An exposed β-strand poses a particular chemical problem: its backbone offers hydrogen bonds to a partner in the proper register, while its mix of nonpolar and charged side chains must also be accommodated. Here such a strand, flanked by loops and a short helix, belongs to a leucine-rich repeat-containing N-terminal plant-type domain-containing protein from Pentapetalae.

Target sequence: MRGNETDRLALLAIKAQIKQDPHNVFSSWNESIHFCFWHGVSCGRRHRQRVTRLDVQSQRLAGSLSPHIGNLSFLRELVLQNNSFSNKIPPEIGHLRRLQVLSLYRNSFSGPIPYNISYCSNLIFMYFGSNGLVGKIPSEFGSLPKLREIVLEKII

Starting minibinder, 85 residues: MEENEEYVELILEEFDKDGEVIRRNSLRIKPENNVEEIKKEFLEIMKKLIKNAKNAELEEIFNKGKDGKTTIKKYNLEEIKKLLE

Modelled complex:
Amino acid sequence: MRGNETDRLALLAIKAQIKQDPHNVFSSWNESIHFCFWHGVSCGRRHRQRVTRLDVQSQRLAGSLSPHIGNLSFLRELVLQNNSFSNKIPPEIGHLRRLQVLSLYRNSFSGPIPYNISYCSNLIFMYFGSNGLVGKIPSEFGSLPKLREIVLEKII
Amino acid sequence: MEENEEYVELILEEFDKDGEVIRRNSLRIKPENNVEEIKKEFLEIMKKLIKNAKNAELEEIFNKGKDGKTTIKKYNLEEIKKLLE
């Protein structure tokens, strides 16, 4: 019960940071249906009703990514590629201990790649290319035990 | 538009005993950046990831854009280890 409410509130905080939604992705994010049926949201197959995947790729979304993303504690896949997300990558992504796929490719994220992402010890795939990211590649990524693929582009 | 850009790309692949790719890591660097410094940072991270690899290949791709000639340098595991010394 608490986990369902925590997930719902985190999703609503994510929706609140969106400034442009030309395909009306977030129109389904309302009280008329359970959040596991919201566009782009997938829940686990077991009876926990926890968010395991958020995929809103290629929707021409604009806005920032809420730090409350870090409260989706069962999240395995975050796929935001090919949008216009801006501002920093929240270091709170590092709270996502189950995260396996992080795709932020082709957005307008700025600032550094947070070293806190290295806390996601289950990461298999990370995609940061085609953003406005700066600074060094966190050396801590070399210690990620399950990492199979990193794709980096245009680090200025 | 972005496919017309010049870049240096590093692709590091690790293989299992049967020749299947089990890890693949890549980085694209725009030529206006300090390519050698960024390459060094990437390879230092890769050094940790491939510590116990039995087989690996690094490709360094210099892409001169749509109208230019692309060149590729290839390194085997022993050569990669020398780069990391």

The binder's second strand runs along target residues R148 to K154, and its first helix lies against the stretch from K136 to L147. All structures and effects on binding are computed from a model's assessment of the interface, not measured. Each variant is made from the best design so far, called the reference, and compared with it.

## Variant 1: R28D

Binder R28 pairs its backbone with target L152 and K154 and rests against E153. R28D is predicted to impair binding. No reliable complex emerges, possibly because aspartate brings negative charge close to E153.

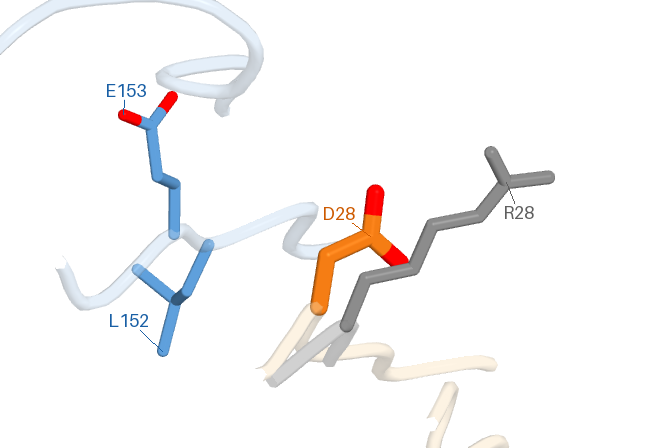
R28D near target L152 and E153, with the old side chain gray, the new one orange and target residues blue. These views use one predicted model apiece and draw its polar contacts as dashes; the text counts only contacts that most of the models share.

## Variant 2: V21Y and K48L

Binder V21 grazes target R148, while K48 lies against target G142. Together, V21Y and K48L are predicted to impair binding severely. The binder's placement becomes uncertain, and the two effects cannot be separated.

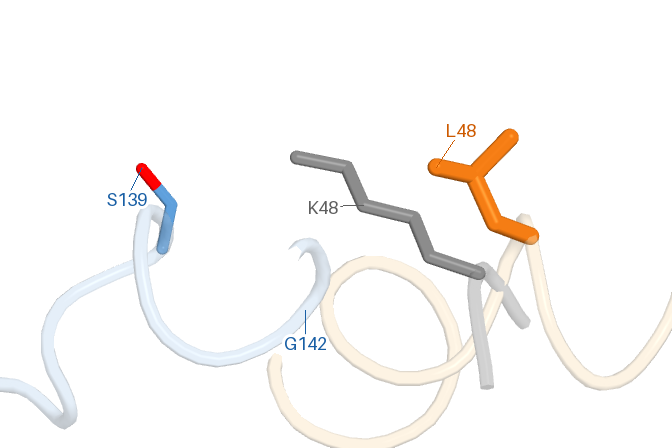
K48L beside target S139 and G142.

## Variant 3: N25W and L27T

N25W replaces an asparagine hydrogen-bonded to the backbone of target I150, and L27T a leucine touching L152. The pair is predicted to impair binding. The new contacts are unresolved; tryptophan may be too bulky, or threonine too small and polar.

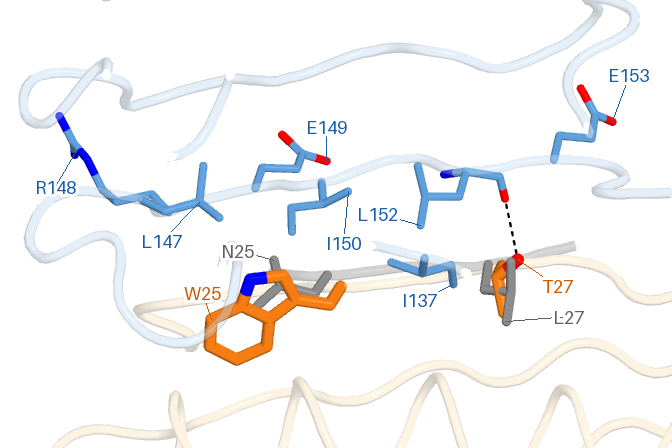
N25W and L27T facing target I137, I150, L152 and their neighbors.

## Variant 4: R24P

Binder R24 makes a backbone hydrogen bond with target R148 and a salt bridge with E149. Proline here is predicted to impair binding greatly. The model finds no dependable arrangement, plausibly because proline lacks both the charge and the amide hydrogen used in strand pairing.

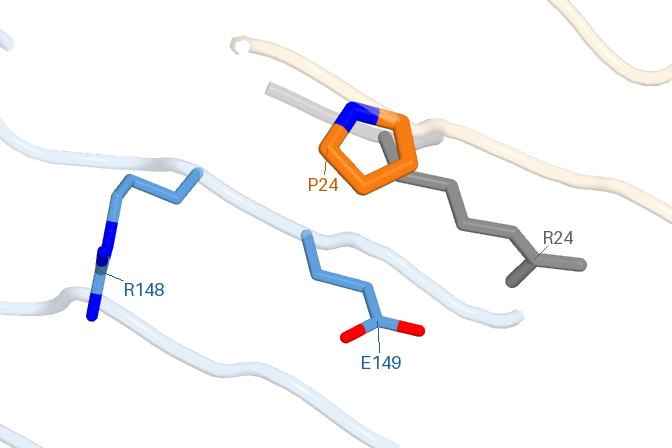
R24P opposite target R148 and E149.

## Variant 5: L49Y

On the binder helix, L49 contacts target G142 and L147. L49Y is predicted to improve binding and replaces the starting design as the reference. Tyrosine keeps those contacts and hydrogen-bonds to the backbone of target F141 and L144, so its hydroxyl probably anchors the helix. Nearby, binder K48 trades contact with G142 for a hydrogen bond to target S143.

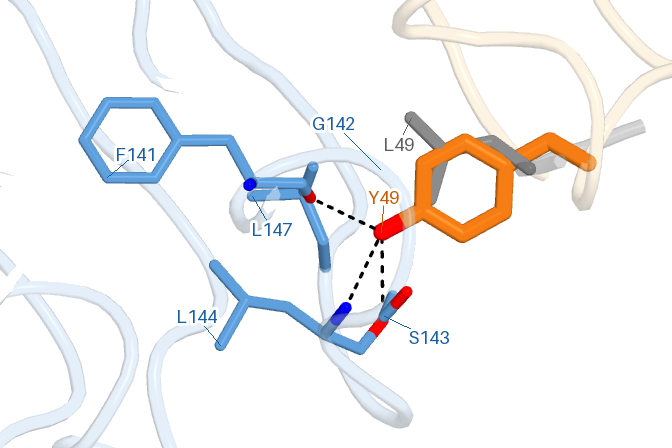
L49Y among target F141, G142, S143, L144 and L147.

## Variant 6: R23I, R24I and R28H

These mutations replace three binder arginines: R23 bonds to the backbone of target L147, R24 pairs with E149, and R28 touches E153. The combination is predicted to impair binding sharply. No trustworthy structure results, though losing the arginines' polar interactions is a reasonable explanation.

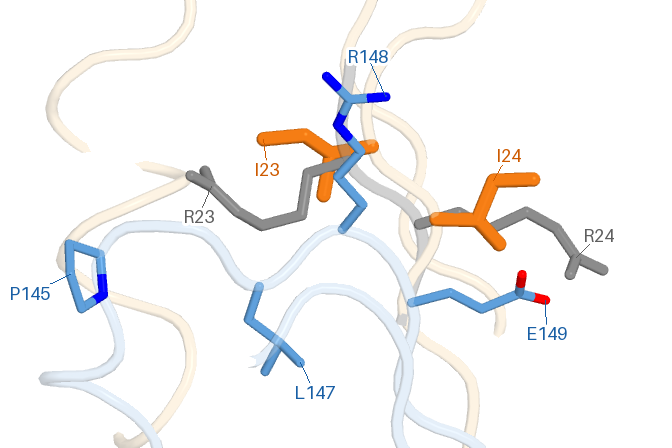
R23I and R24I near target P145, L147, R148 and E149.

## Variant 7: E41R

Binder E41 only brushes target K136 and K154. E41R is predicted to impair binding strongly. The arginine hydrogen-bonds to the backbone of target I137 but presses against K136, and repulsion between the positive charges likely outweighs the new bond.

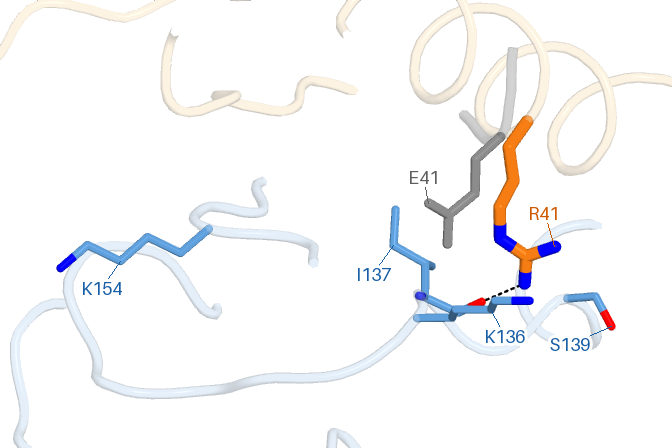
E41R with target K136, I137, S139 and K154.

## Variant 8: L27F, K48R and Y49F

Binder L27 nestles against target I137 and L152 to K154, K48 bonds to S143, and Y49 bonds to F141 and L144. Changing all three is predicted to impair binding severely. The complex is poorly defined; crowding at position 27 and loss of the tyrosine hydroxyl are both possible causes.

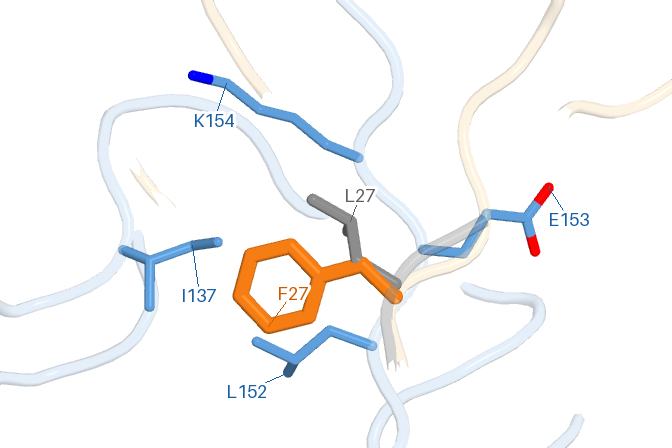
L27F beside target I137, L152, E153 and K154.

## Variant 9: S26I and I45V

Binder S26 pairs its backbone with target I150 and L152, while I45 touches I137 and S139. S26I with I45V is predicted to improve binding, and both enter the reference. Those contacts persist, and I26 also reaches target V151. Isoleucine's nonpolar surface and preference for strands may help, although neither mutation is tested alone.

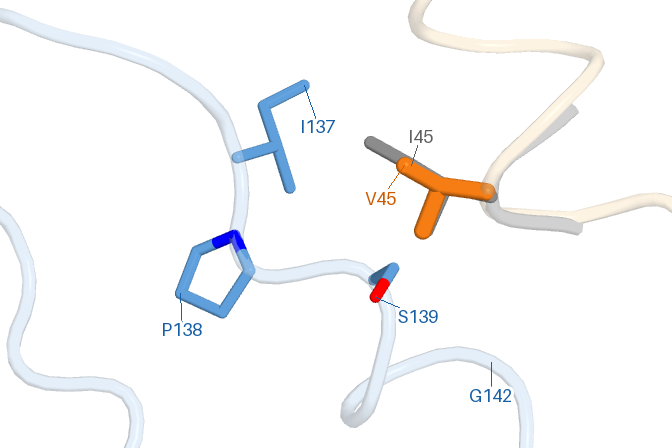
I45V against target I137, P138, S139 and G142.

## Variant 10: Y49L

Y49L restores the original leucine in place of the tyrosine bonded to target F141 and L144. The reversal is predicted to impair binding, so Y49 stays. Leucine holds no consistent contact, and binder K48 loses its bond to S143, supporting the idea that tyrosine secures this region.

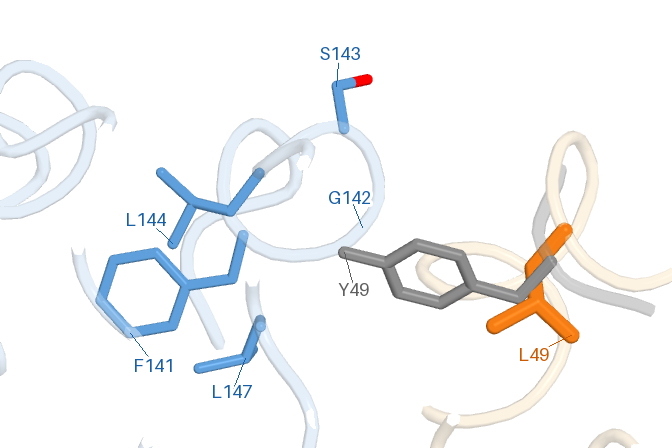
Y49L near target F141 to L144 and L147.

## Variant 11: R23Y and N33D

Binder R23 bonds to the backbone of target L147 and leans on R148; N33, in a binder loop, bonds to the backbone of K154 and I156. These two mutations are predicted to impair binding greatly. With no credible complex to inspect, lost hydrogen bonds remain a tentative explanation.

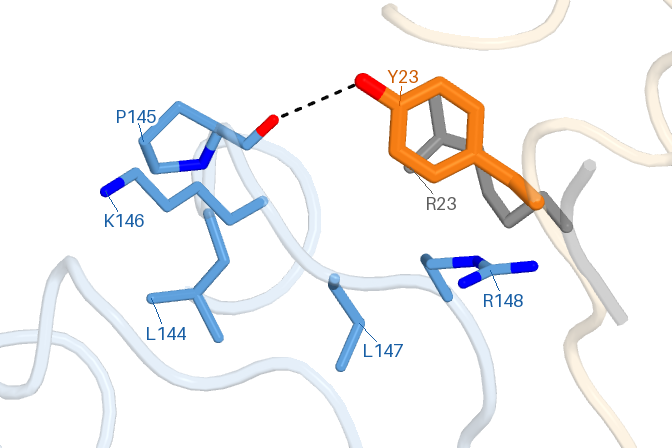
R23Y alongside target L144 to R148.

## Variant 12: L27A and E41V

Binder L27 contacts target I137, L152 and E153, while E41 now touches K136 and bonds to the backbone of I137. Substituting alanine and valine is predicted to impair binding sharply. The model cannot place the binder with confidence. Alanine may leave a cavity, and the valine side chain cannot form hydrogen bonds.

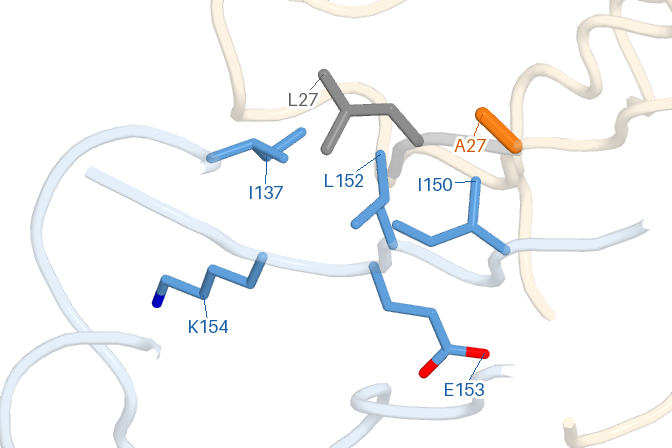
L27A amid target I137, I150 and L152 to K154.

## Variant 13: R23L, R28Q and K48E

Binder R23 and K48 hydrogen-bond to target L147 and S143, respectively, and R28 rests on E153. This variant is predicted to impair binding strongly. L23 still touches L147 and R148, and Q28 keeps its backbone pairing, but E48 merely skims G142. Both side-chain hydrogen bonds disappear, which suggests that strand pairing alone is insufficient.

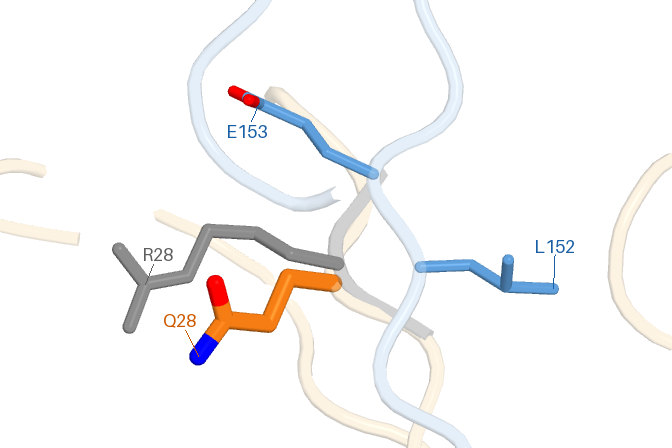
R28Q next to target L152 and E153.

## Variant 14: N25M, K30S and N33Q

Binder N25 bonds to the backbone of target I150, K30 lightly contacts E153 and K154, and N33 bonds to K154 and I156. The three mutations are predicted to improve binding and are carried forward. M25 now lies against I150 and Q33 against I156, without the earlier hydrogen bonds, while S30 grazes K154. Better nonpolar packing or less positive charge near K154 could account for the gain.

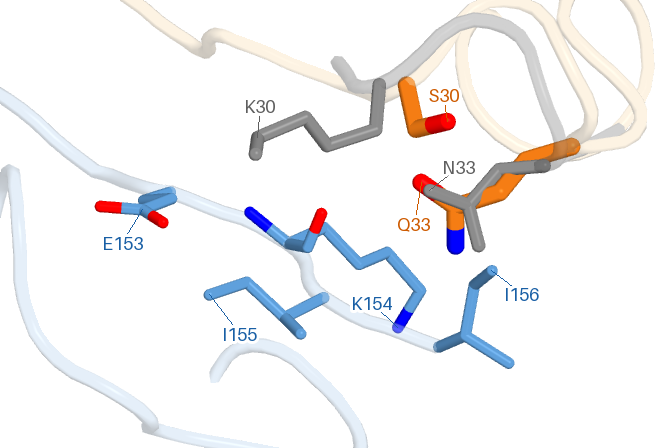
N33Q and K30S near target E153 to I156.

## Variant 15: I22T and R24H

Binder I22 scarcely reaches target R148, whereas R24 pairs with the backbone of R148 and I150 and forms the E149 salt bridge. I22T with R24H is predicted to impair binding. T22 remains peripheral, and H24 preserves the pairing and touches E149, leaving the lost salt bridge as the likeliest cause.

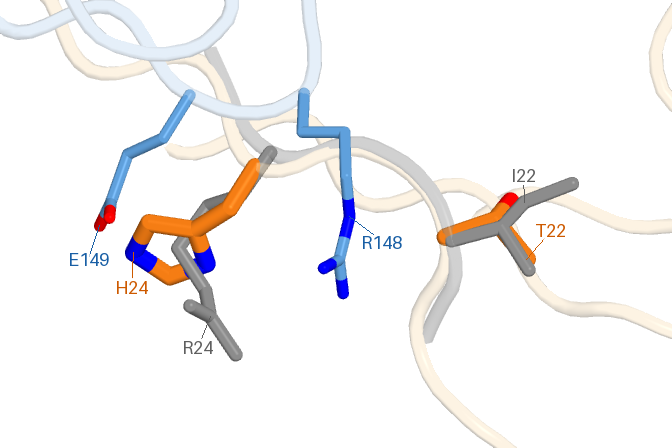
R24H and I22T beside target R148 and E149.

## Variant 16: R24I and M25I

Isoleucines replace binder R24, the partner of target E149, and M25, which covers target I150. The change is predicted to impair binding severely. I24 retains the backbone bonds and I25 still touches I150, but position 24 loses all contact with E149. That loss probably matters, though M25I may also contribute.

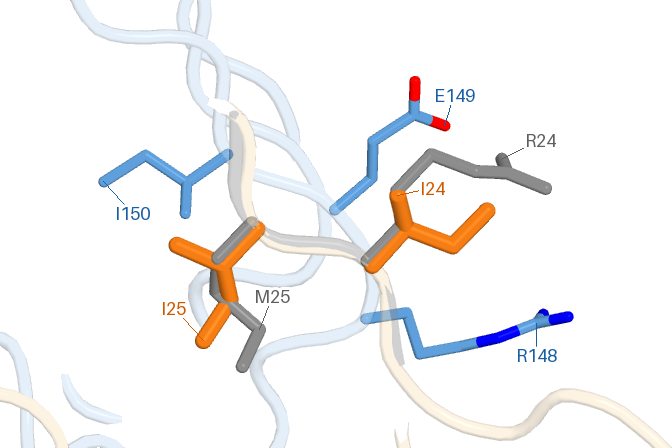
R24I and M25I opposite target R148, E149 and I150.

## The resulting design

Variant 14 is the best design overall. Together, its mutations N25M, S26I, K30S, N33Q, I45V and L49Y are predicted to improve binding greatly over the start.

Final sequence: MEENEEYVELILEEFDKDGEVIRRMILRISPEQNVEEIKKEFLEVMKKYIKNAKNAELEEIFNKGKDGKTTIKKYNLEEIKKLLE

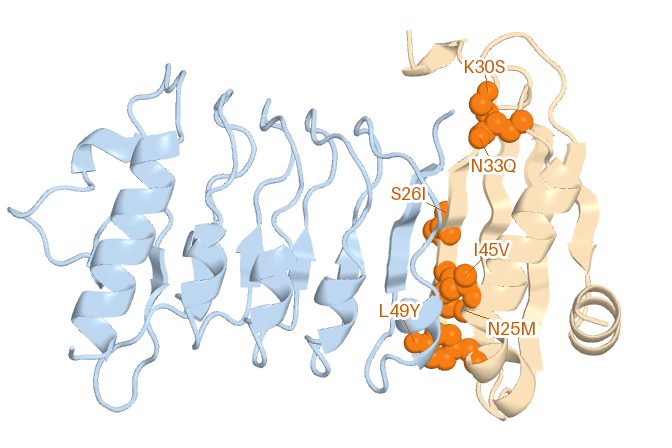
The final complex, with the target pale blue, the binder pale orange and side chains that differ from the start as orange spheres.

The predictions favor a binder strand that pairs with the target backbone through positions 24, 26 and 28. Along it, they favor arginine at 23 to reach the backbone of target L147, arginine at 24 to meet E149, and retention of R28. Between these, nonpolar M25, I26 and L27 cover target I150, V151 and L152. Most of these preferences are inferred from combined mutations.

On the binder helix, the clearest preference is for tyrosine at 49, which both packs against the target and hydrogen-bonds to its backbone. The favored design also has lysine at 48 for target S143, a compact nonpolar residue at 45 against I137, and glutamate at 41, which ends in a salt bridge with K154. The predictions argue against proline in the paired strand, aspartate at 28, positive charge at 41, and replacements at 24 that give up the salt bridge to target E149.